The target is hemerythrin from Selenomonadaceae.

Target sequence: MAIITWNDEFSVGIPKFDEEHKKLVTMINNLHAAMKEGRGKDTMEELLLSLTKYVNTHFSHEETLMAKYNYPNYEKHKKIHDDFKVKVMEYKCLYDKNLLPANQLLTVLRDWLLKHICDTDRDYGPFLEKHM

Starting minibinder sequence: SYMTIEDLIERAKRFSPEAGRELREFADPVLKMNADVKSAEGKRDIYEQLHAAAKRILLAVEELARAQ

This is the structural model for those sequences.
């Protein structure tokens, strides 16, 4: 059972980023399924590491394109990315040390990703479609 | 007095070399990210977030050590 179901309202109008967002959704759903199935700590850590690495790659792709086309809100958008990177790194550190429950980690990741896609990433779609 | 990030790492090392290494492994990437931030306000905001997070990690390490 998926914790996030893709909705066409999540689209930012740029196929490459829609595909990357769908992959992020899939990775969060996989983490949720592993948690619900009681998979071992090593499996949860591997899934979280993979998610963290892909988030960084995805943010780099967005930031590169925003900078290339001089997106006016680039600095604000990058700040939101940087803030999340720090939070994820802290939460991963705490989770790896058994100081943060998996369900709390998952809730933060899900809620942040959905809000970011729907509220922040959608802002760049019309601009990048027009200027690419 | 205020502890620097290096002070927090040194304090973590007193609990174990592993705790010191782990806090450094958290802090160093954030410090690199902060170096790329263009505005002075942004640099301060990221550094303050890093500092607060490092203190939370140190407290959690201390609490774990006391429970053992």
């Amino acid at each position: 059972m998926a914790i996030i179901t893709w909705n066409d309202e999540f689209s930012v109008g740029i196929p490459k980023f829609d595909e990357e967002h769908k992959k992020l959704v899939t990775m969060i759903n996989n983490l949720h399924a592993a948690m619900k199935e009681g998979r071992g700590k090593d499996t949860m850590e591997e899934l979280l590491l993979s998610l963290t690495k892909y988030v960084n790659t995805h943010f780099s792709h967005e930031e590169t394109l925003m900078a290339k086309y001089n997106y006016p809100n680039y600095e604000k958008h990058k700040k939101i990315h940087d803030d999340f990177k720090v939070k994820v790194m802290e939460y991963k550190c705490l989770y790896d040390k058994n100081l943060l429950p998996a369900n709390q980690l998952l809730t933060v990741l899900r809620d942040w990703l959905l809000k970011h896609i729907c509220d922040t990433d959608r802002d760049y779609g019309p601009f990048l479609e027009k200027h690419m | 007095s205020y502890m620097t990030i290096e002070d927090l790492i040194e304090r973590a090392k007193r609990f174990s070399p592993e705790a010191g290494r782990e806090l450094r492994e958290f802090a160093d990437p954030v410090l690199k990210m902060n170096a790329d931030v263009k505005s002075a306000e942004g640099k301060r905001d990221i550094y303050e977030q890093l500092h607060a997070a490092a203190k939370r990690i140190l407290l959690a390490v201390e609490e774990l050590a006391r429970a053992q």

All structures and effects described here are predictions from a model, and none has been checked by experiment.

## Trial 1: M33H

M33H, in helix 2 of the binder, is predicted to bind worse than the starting design, which serves as the reference. The methionine lies against target D82 and K85, whereas the histidine variant cannot be placed on the target with confidence. A flexible, nonpolar chain may fit along the carbon portions of these charged residues better than a rigid, polar ring does.

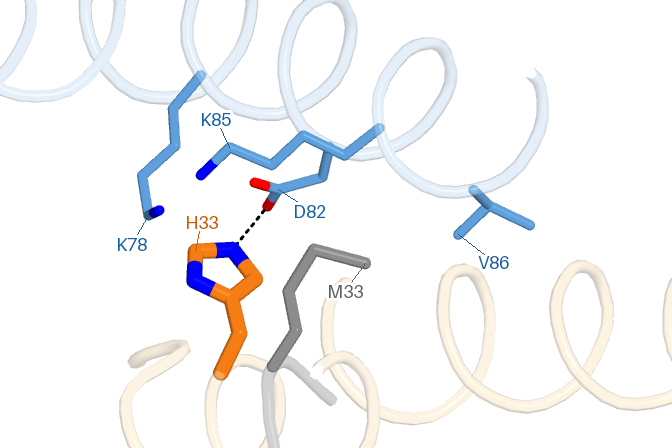
M33H near target K78, D82, K85 and V86, with the old side chain in gray, the new one in orange and target residues in blue. Only one of the repeated predictions is pictured each time, with dashes for its possible hydrogen bonds; the text counts only contacts that most of the models share.

## Trial 2: R56E

Predicted binding is weaker with R56E, in binder helix 3. The arginine forms a salt bridge with target E90, and the variant yields no reliable complex. Reversing the charge presumably turns that attraction into repulsion between carboxylates.

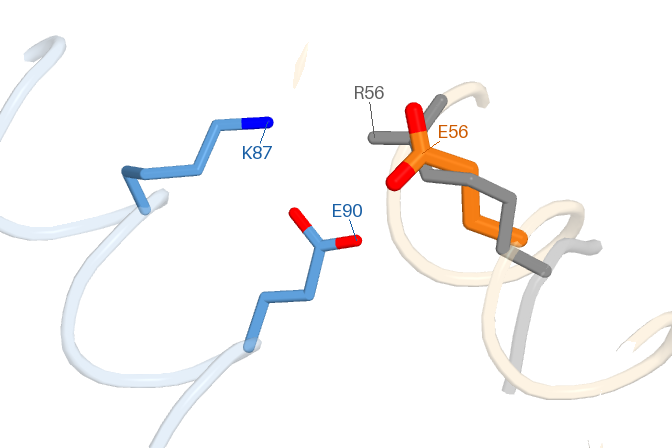
R56E with target K87 and E90.

## Trial 3: I57L

The helix 3 mutation I57L underperforms in silico. In the reference, the isoleucine rests against target E90, C93 and L94; with leucine, the binding mode is uncertain. The two side chains are isomers of similar hydrophobicity, so the result suggests that this patch is sensitive to shape, and in particular to where the chain branches.

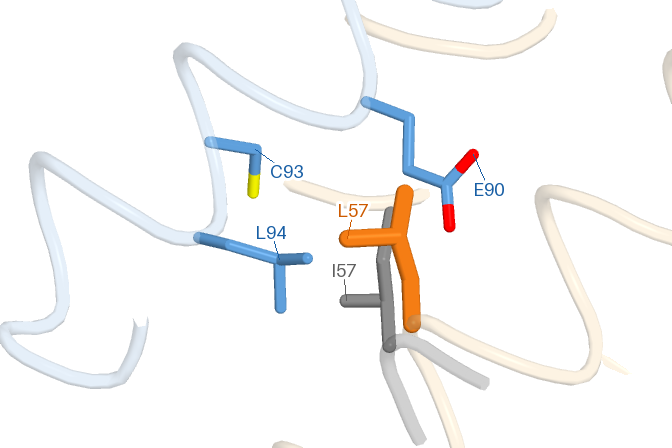
I57L with target E90, C93 and L94.

## Trial 4: Q49H

Q49H, also in helix 3, is disfavored by the calculation. The glutamine hydrogen-bonds to target D83 and lies against both D83 and V86. Histidine can form hydrogen bonds too, but its ring may not reproduce the reach and geometry of the amide. There is no dependable structure of the variant in which to check this.

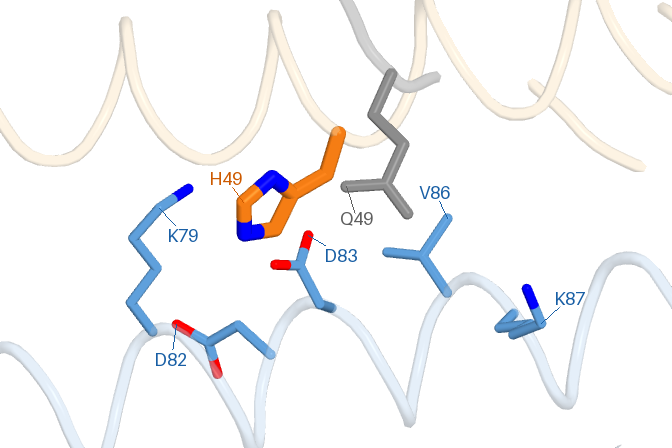
Q49H with target residues including D83 and V86.

## Trial 5: A53M

A53M, in the middle of helix 3, is predicted to be damaging. The alanine sits against target E90, and the model finds no convincing arrangement for the methionine variant. Where a methyl group already reaches the target, there is probably little room for a longer chain.

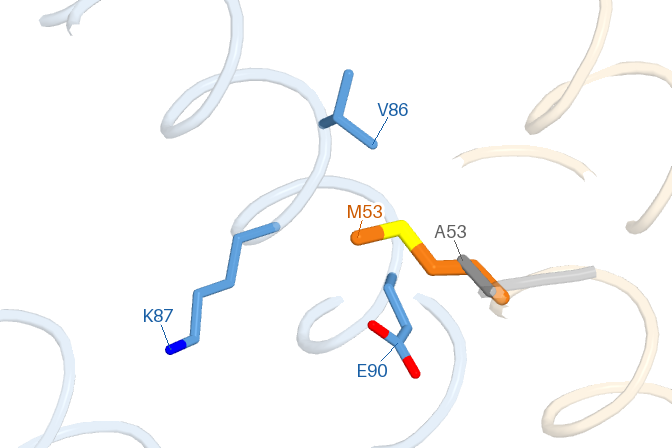
A53M with target V86, K87 and E90.

## Trial 6: F26R

With F26R in helix 2, the binder is predicted to bind worse, and the starting design remains the reference. The phenylalanine ring covers target M89 and E90, while the arginine variant has no well-defined position on the target. Although arginine could in principle pair with E90, a broad nonpolar face appears to be worth more here than a complementary charge.

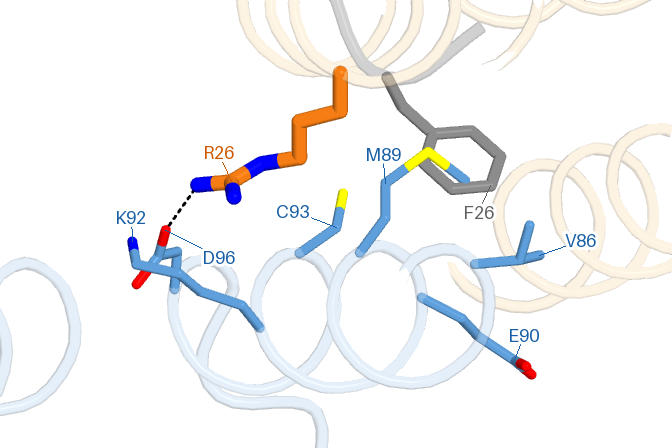
F26R with target residues including M89, E90 and C93.

## Trial 7: L64K

L64K, near the end of helix 3, gives stronger predicted binding and becomes the reference. Lysine retains the contact that leucine makes with L99, in a target loop. Elsewhere, binder F26 gains a contact with target C93, while binder V30 loses target M89 and binder M33 loses target D82. Lysine may suit this edge of the site because its methylene groups can lie against L99 while its charged tip remains available to water or polar groups.

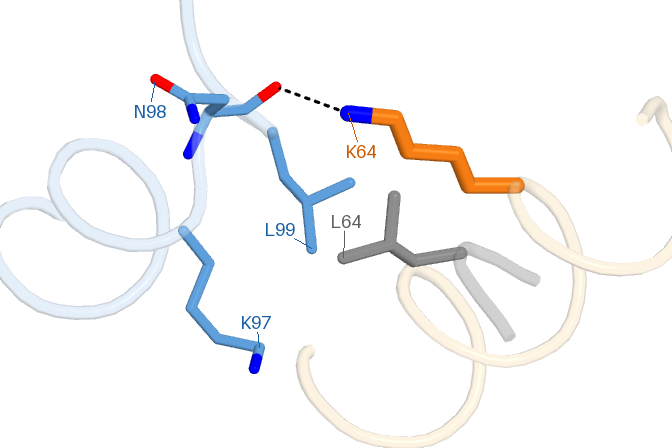
L64K with target K97, N98 and L99.

## Trial 8: I46L

Adding I46L in helix 3 is predicted to be advantageous, and the mutation is carried forward with L64K. The isoleucine rests on target D82, whereas the leucine only grazes D82 and V86. Binder V30 and M33 regain their contacts with target M89 and D82, respectively, and binder F26 loses target C93. The hydrogen bond from binder Q49 shifts to the backbone of target D83. Since leucine itself touches so little, the benefit may come from letting the neighboring residues settle differently.

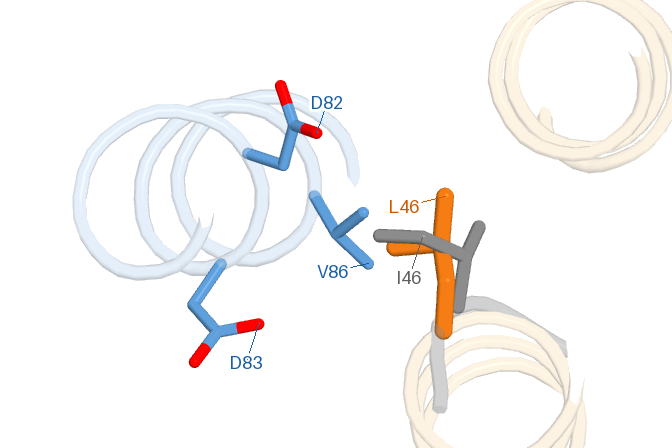
I46L with target D82, D83 and V86.

## Trial 9: A60T

The calculation disfavors A60T, in helix 3, and the reference is unchanged. Alanine scarcely reaches target L94 and L99, while threonine makes fuller contact with both. More contact is therefore not always a gain. One possible cost is that threonine brings a hydroxyl group beside nonpolar leucines; another is that its β-branched side chain is less suited to a helix.

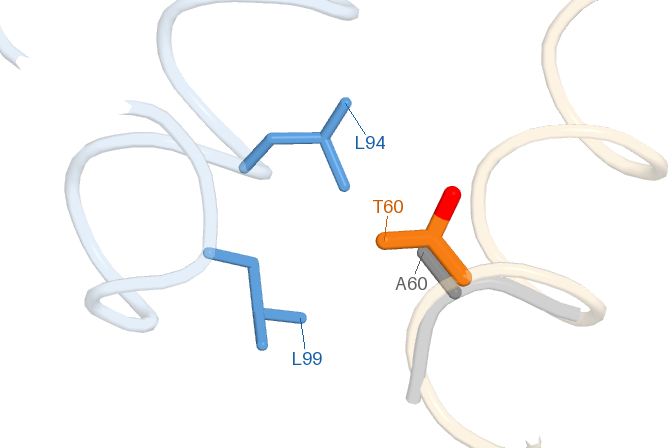
A60T with target L94 and L99.

## Trial 10: F15V

F15V, in helix 1, outperforms the reference in silico and is retained alongside I46L and L64K. Neither phenylalanine nor valine has a persistent contact with the target, so the contacts do not explain the gain. An effect on the binder's own fold is possible.

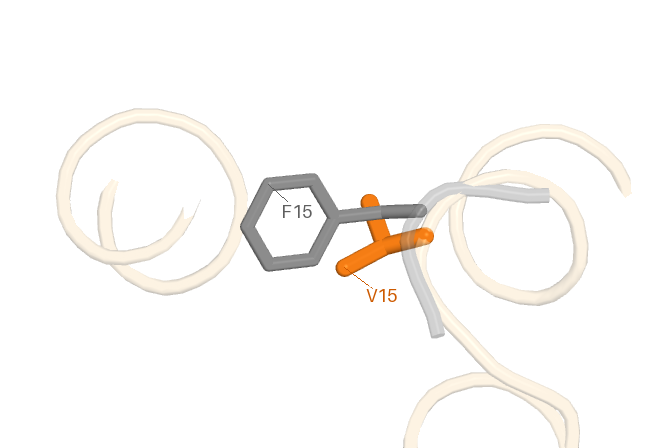
F15V, with no target residue close enough to be drawn.

## Trial 11: M33R

M33R is predicted to bind worse than the new reference. Where methionine lies against target D82 and K85, arginine contacts K78 and D82, forming a salt bridge with D82 but bringing its positive charge close to K78. Binder E22 also loses its packing against target K97, and binder Q49 loses both its hydrogen bond to the target D83 backbone and its contact with V86. The salt bridge apparently fails to repay the repulsion and these wider losses.

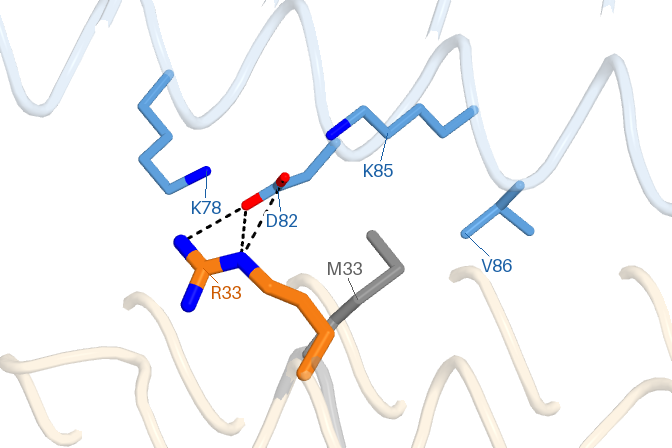
M33R with target K78, D82, K85 and V86.

## Trial 12: A53L

Predicted binding is far weaker with A53L. In place of the reference complex, where alanine meets target E90, the model offers no trustworthy arrangement. Taken with A53M, this suggests that helix 3 passes too close to the target here to accommodate a bulky hydrophobic group.

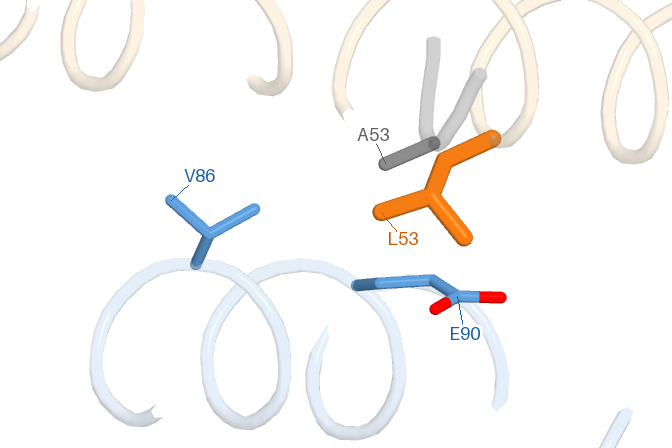
A53L with target V86 and E90.

## Trial 13: M33E

M33E is strongly disfavored by the calculation. Glutamate gives up the methionine's packing against target D82 and K85 and places a negative charge near D82. Binder V30 loses target V86, although binder F26 gains target C93. With histidine, arginine and glutamate all underperforming, a neutral, flexible chain seems the best match for a patch where either charge finds a like-charged neighbor.

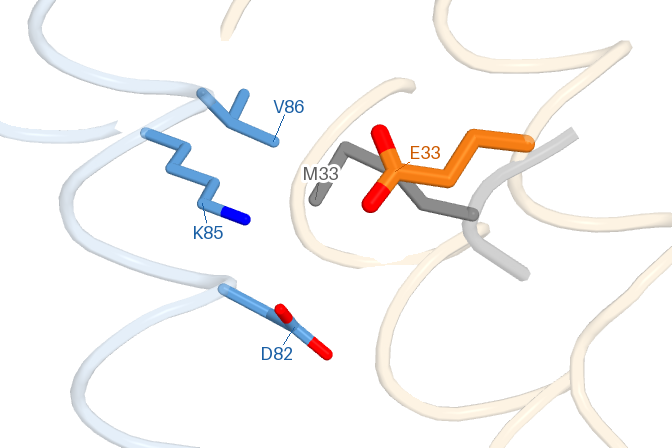
M33E with target D82, K85 and V86.

## Trial 14: Q49A

The Q49A variant is predicted to bind much worse. Glutamine hydrogen-bonds to the backbone of target D83 and fits against D83 and V86, whereas alanine cannot make that bond and hardly reaches either residue. Together with Q49H, this implies that the position needs both length and a suitably placed polar group.

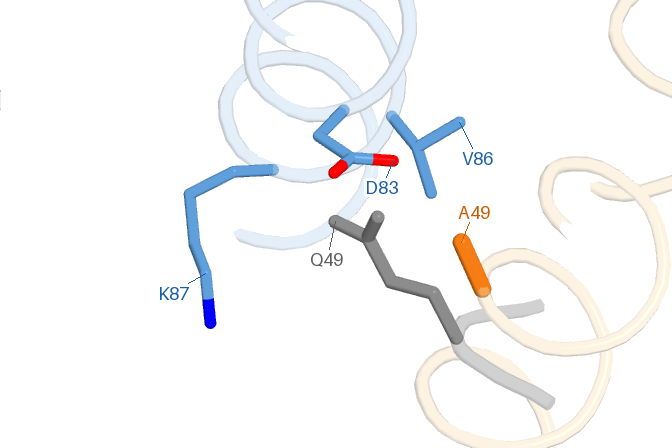
Q49A with target D83, V86 and K87.

## Trial 15: P29L

P29L, in helix 2, is predicted to be tolerated, but it brings no clear gain and is not kept. Proline and leucine both contact target M89. Binder D36 acquires a salt bridge with target K78, yet also approaches the like charges of target E63 and D82. Meanwhile, binder M33 loses target D82 and K85, and binder Q49 loses its hydrogen bond to the target backbone. These gains and losses may roughly cancel.

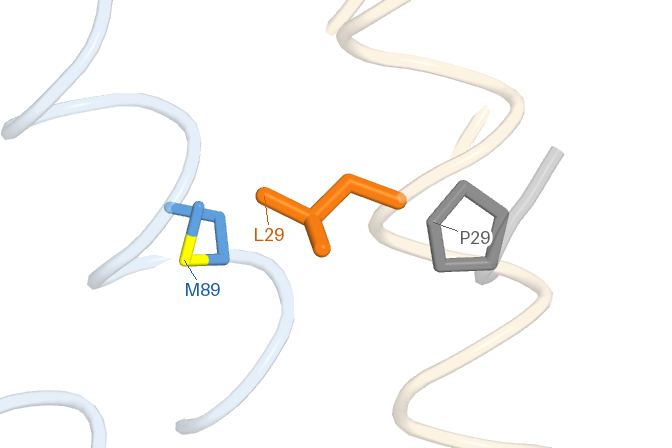
P29L with target M89.

## Trial 16: D45Q

Predicted binding is essentially unchanged by D45Q in helix 3, so the reference keeps its aspartate. Both side chains rest against target K79, and in the variant binder R56 is no longer close to the like charge of target K87. The negative charge at position 45 thus appears dispensable, despite the adjacent lysine.

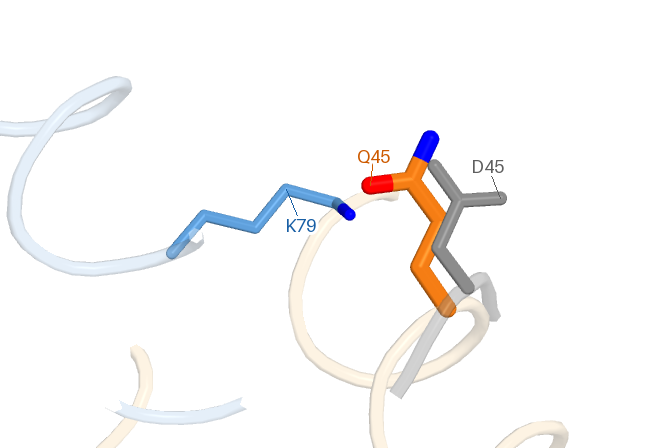
D45Q with target K79.

## Trial 17: A53H

A53H underperforms in silico by a wide margin. Alanine touches only target E90, while histidine contacts V86, K87 and E90 and hydrogen-bonds to E90; binder R56 also gains packing against E90. However, binder Q49 loses its hydrogen bond to the target D83 backbone and its contact with V86. As with methionine and leucine, bulk is the likely problem, and here the ring seems to make its own contacts at the expense of those one helical turn away.

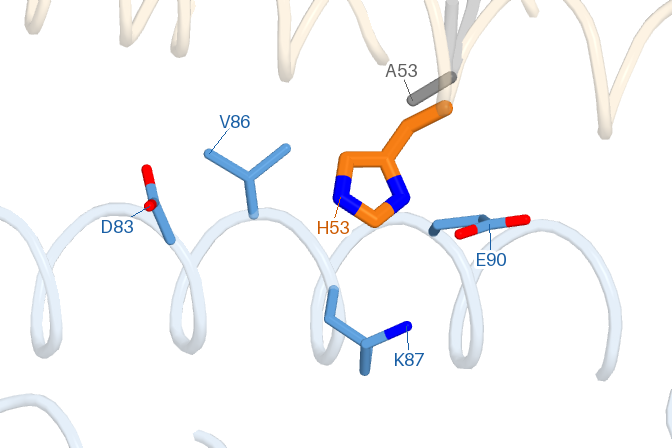
A53H with target D83, V86, K87 and E90.

## Trial 18: R56D

R56D is predicted to be severely damaging. The reference arginine forms a salt bridge with target E90 despite the nearby positive charge of K87, and the aspartate variant gives no credible complex. The agreement with R56E suggests that E90, more than K87, determines which charge suits this position.

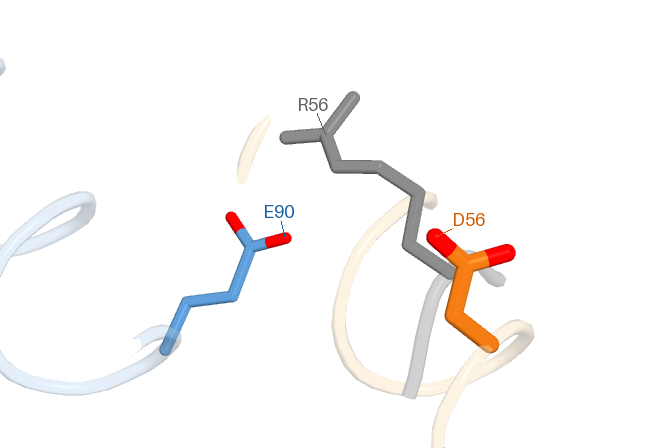
R56D with target E90.

## The preferred design and its interface

The best design overall is the reference established in trial 10. It combines F15V, I46L and L64K and is predicted to bind far better than the starting design.

Final sequence: SYMTIEDLIERAKRVSPEAGRELREFADPVLKMNADVKSAEGKRDLYEQLHAAAKRILLAVEEKARAQ

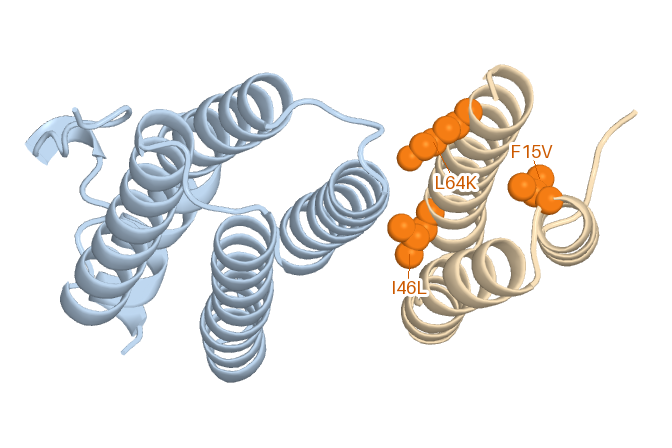
The final complex, with the target in pale blue, the binder in pale orange and the side chains changed by F15V, I46L and L64K as orange spheres.

The predictions favor a binder that lays helices 2 and 3 along the target's helical surface from K79 to K97 and reaches the loop at L99. On helix 2, they favor an aromatic F26 over target M89 and E90, and a flexible, uncharged M33 against target D82 and K85. Binder V30 contacts target V86 and M89, and binder E22 forms a salt bridge with target K97, although neither position is varied in these trials.

On helix 3, the preferred residues are Q49 for its hydrogen bond to the target D83 backbone, a small A53 and a positive R56 facing target E90, and I57 against target E90, C93 and L94. Lysine is favored over leucine at position 64, where in the final model it touches target L99 and hydrogen-bonds to the backbone of target K97. Binder L46 and V15 are favored with little or no direct contact, while positions 29 and 45 tolerate the substitutions tried.

The calculations argue against bulk at binder position 53, an acidic residue at 56, histidine or either charge at 33, arginine at 26, and histidine or alanine at 49. Even the modest changes I57L and A60T are disfavored. For this target, an added contact or salt bridge is expected to be a poor trade when it disturbs the close fit of the surrounding residues.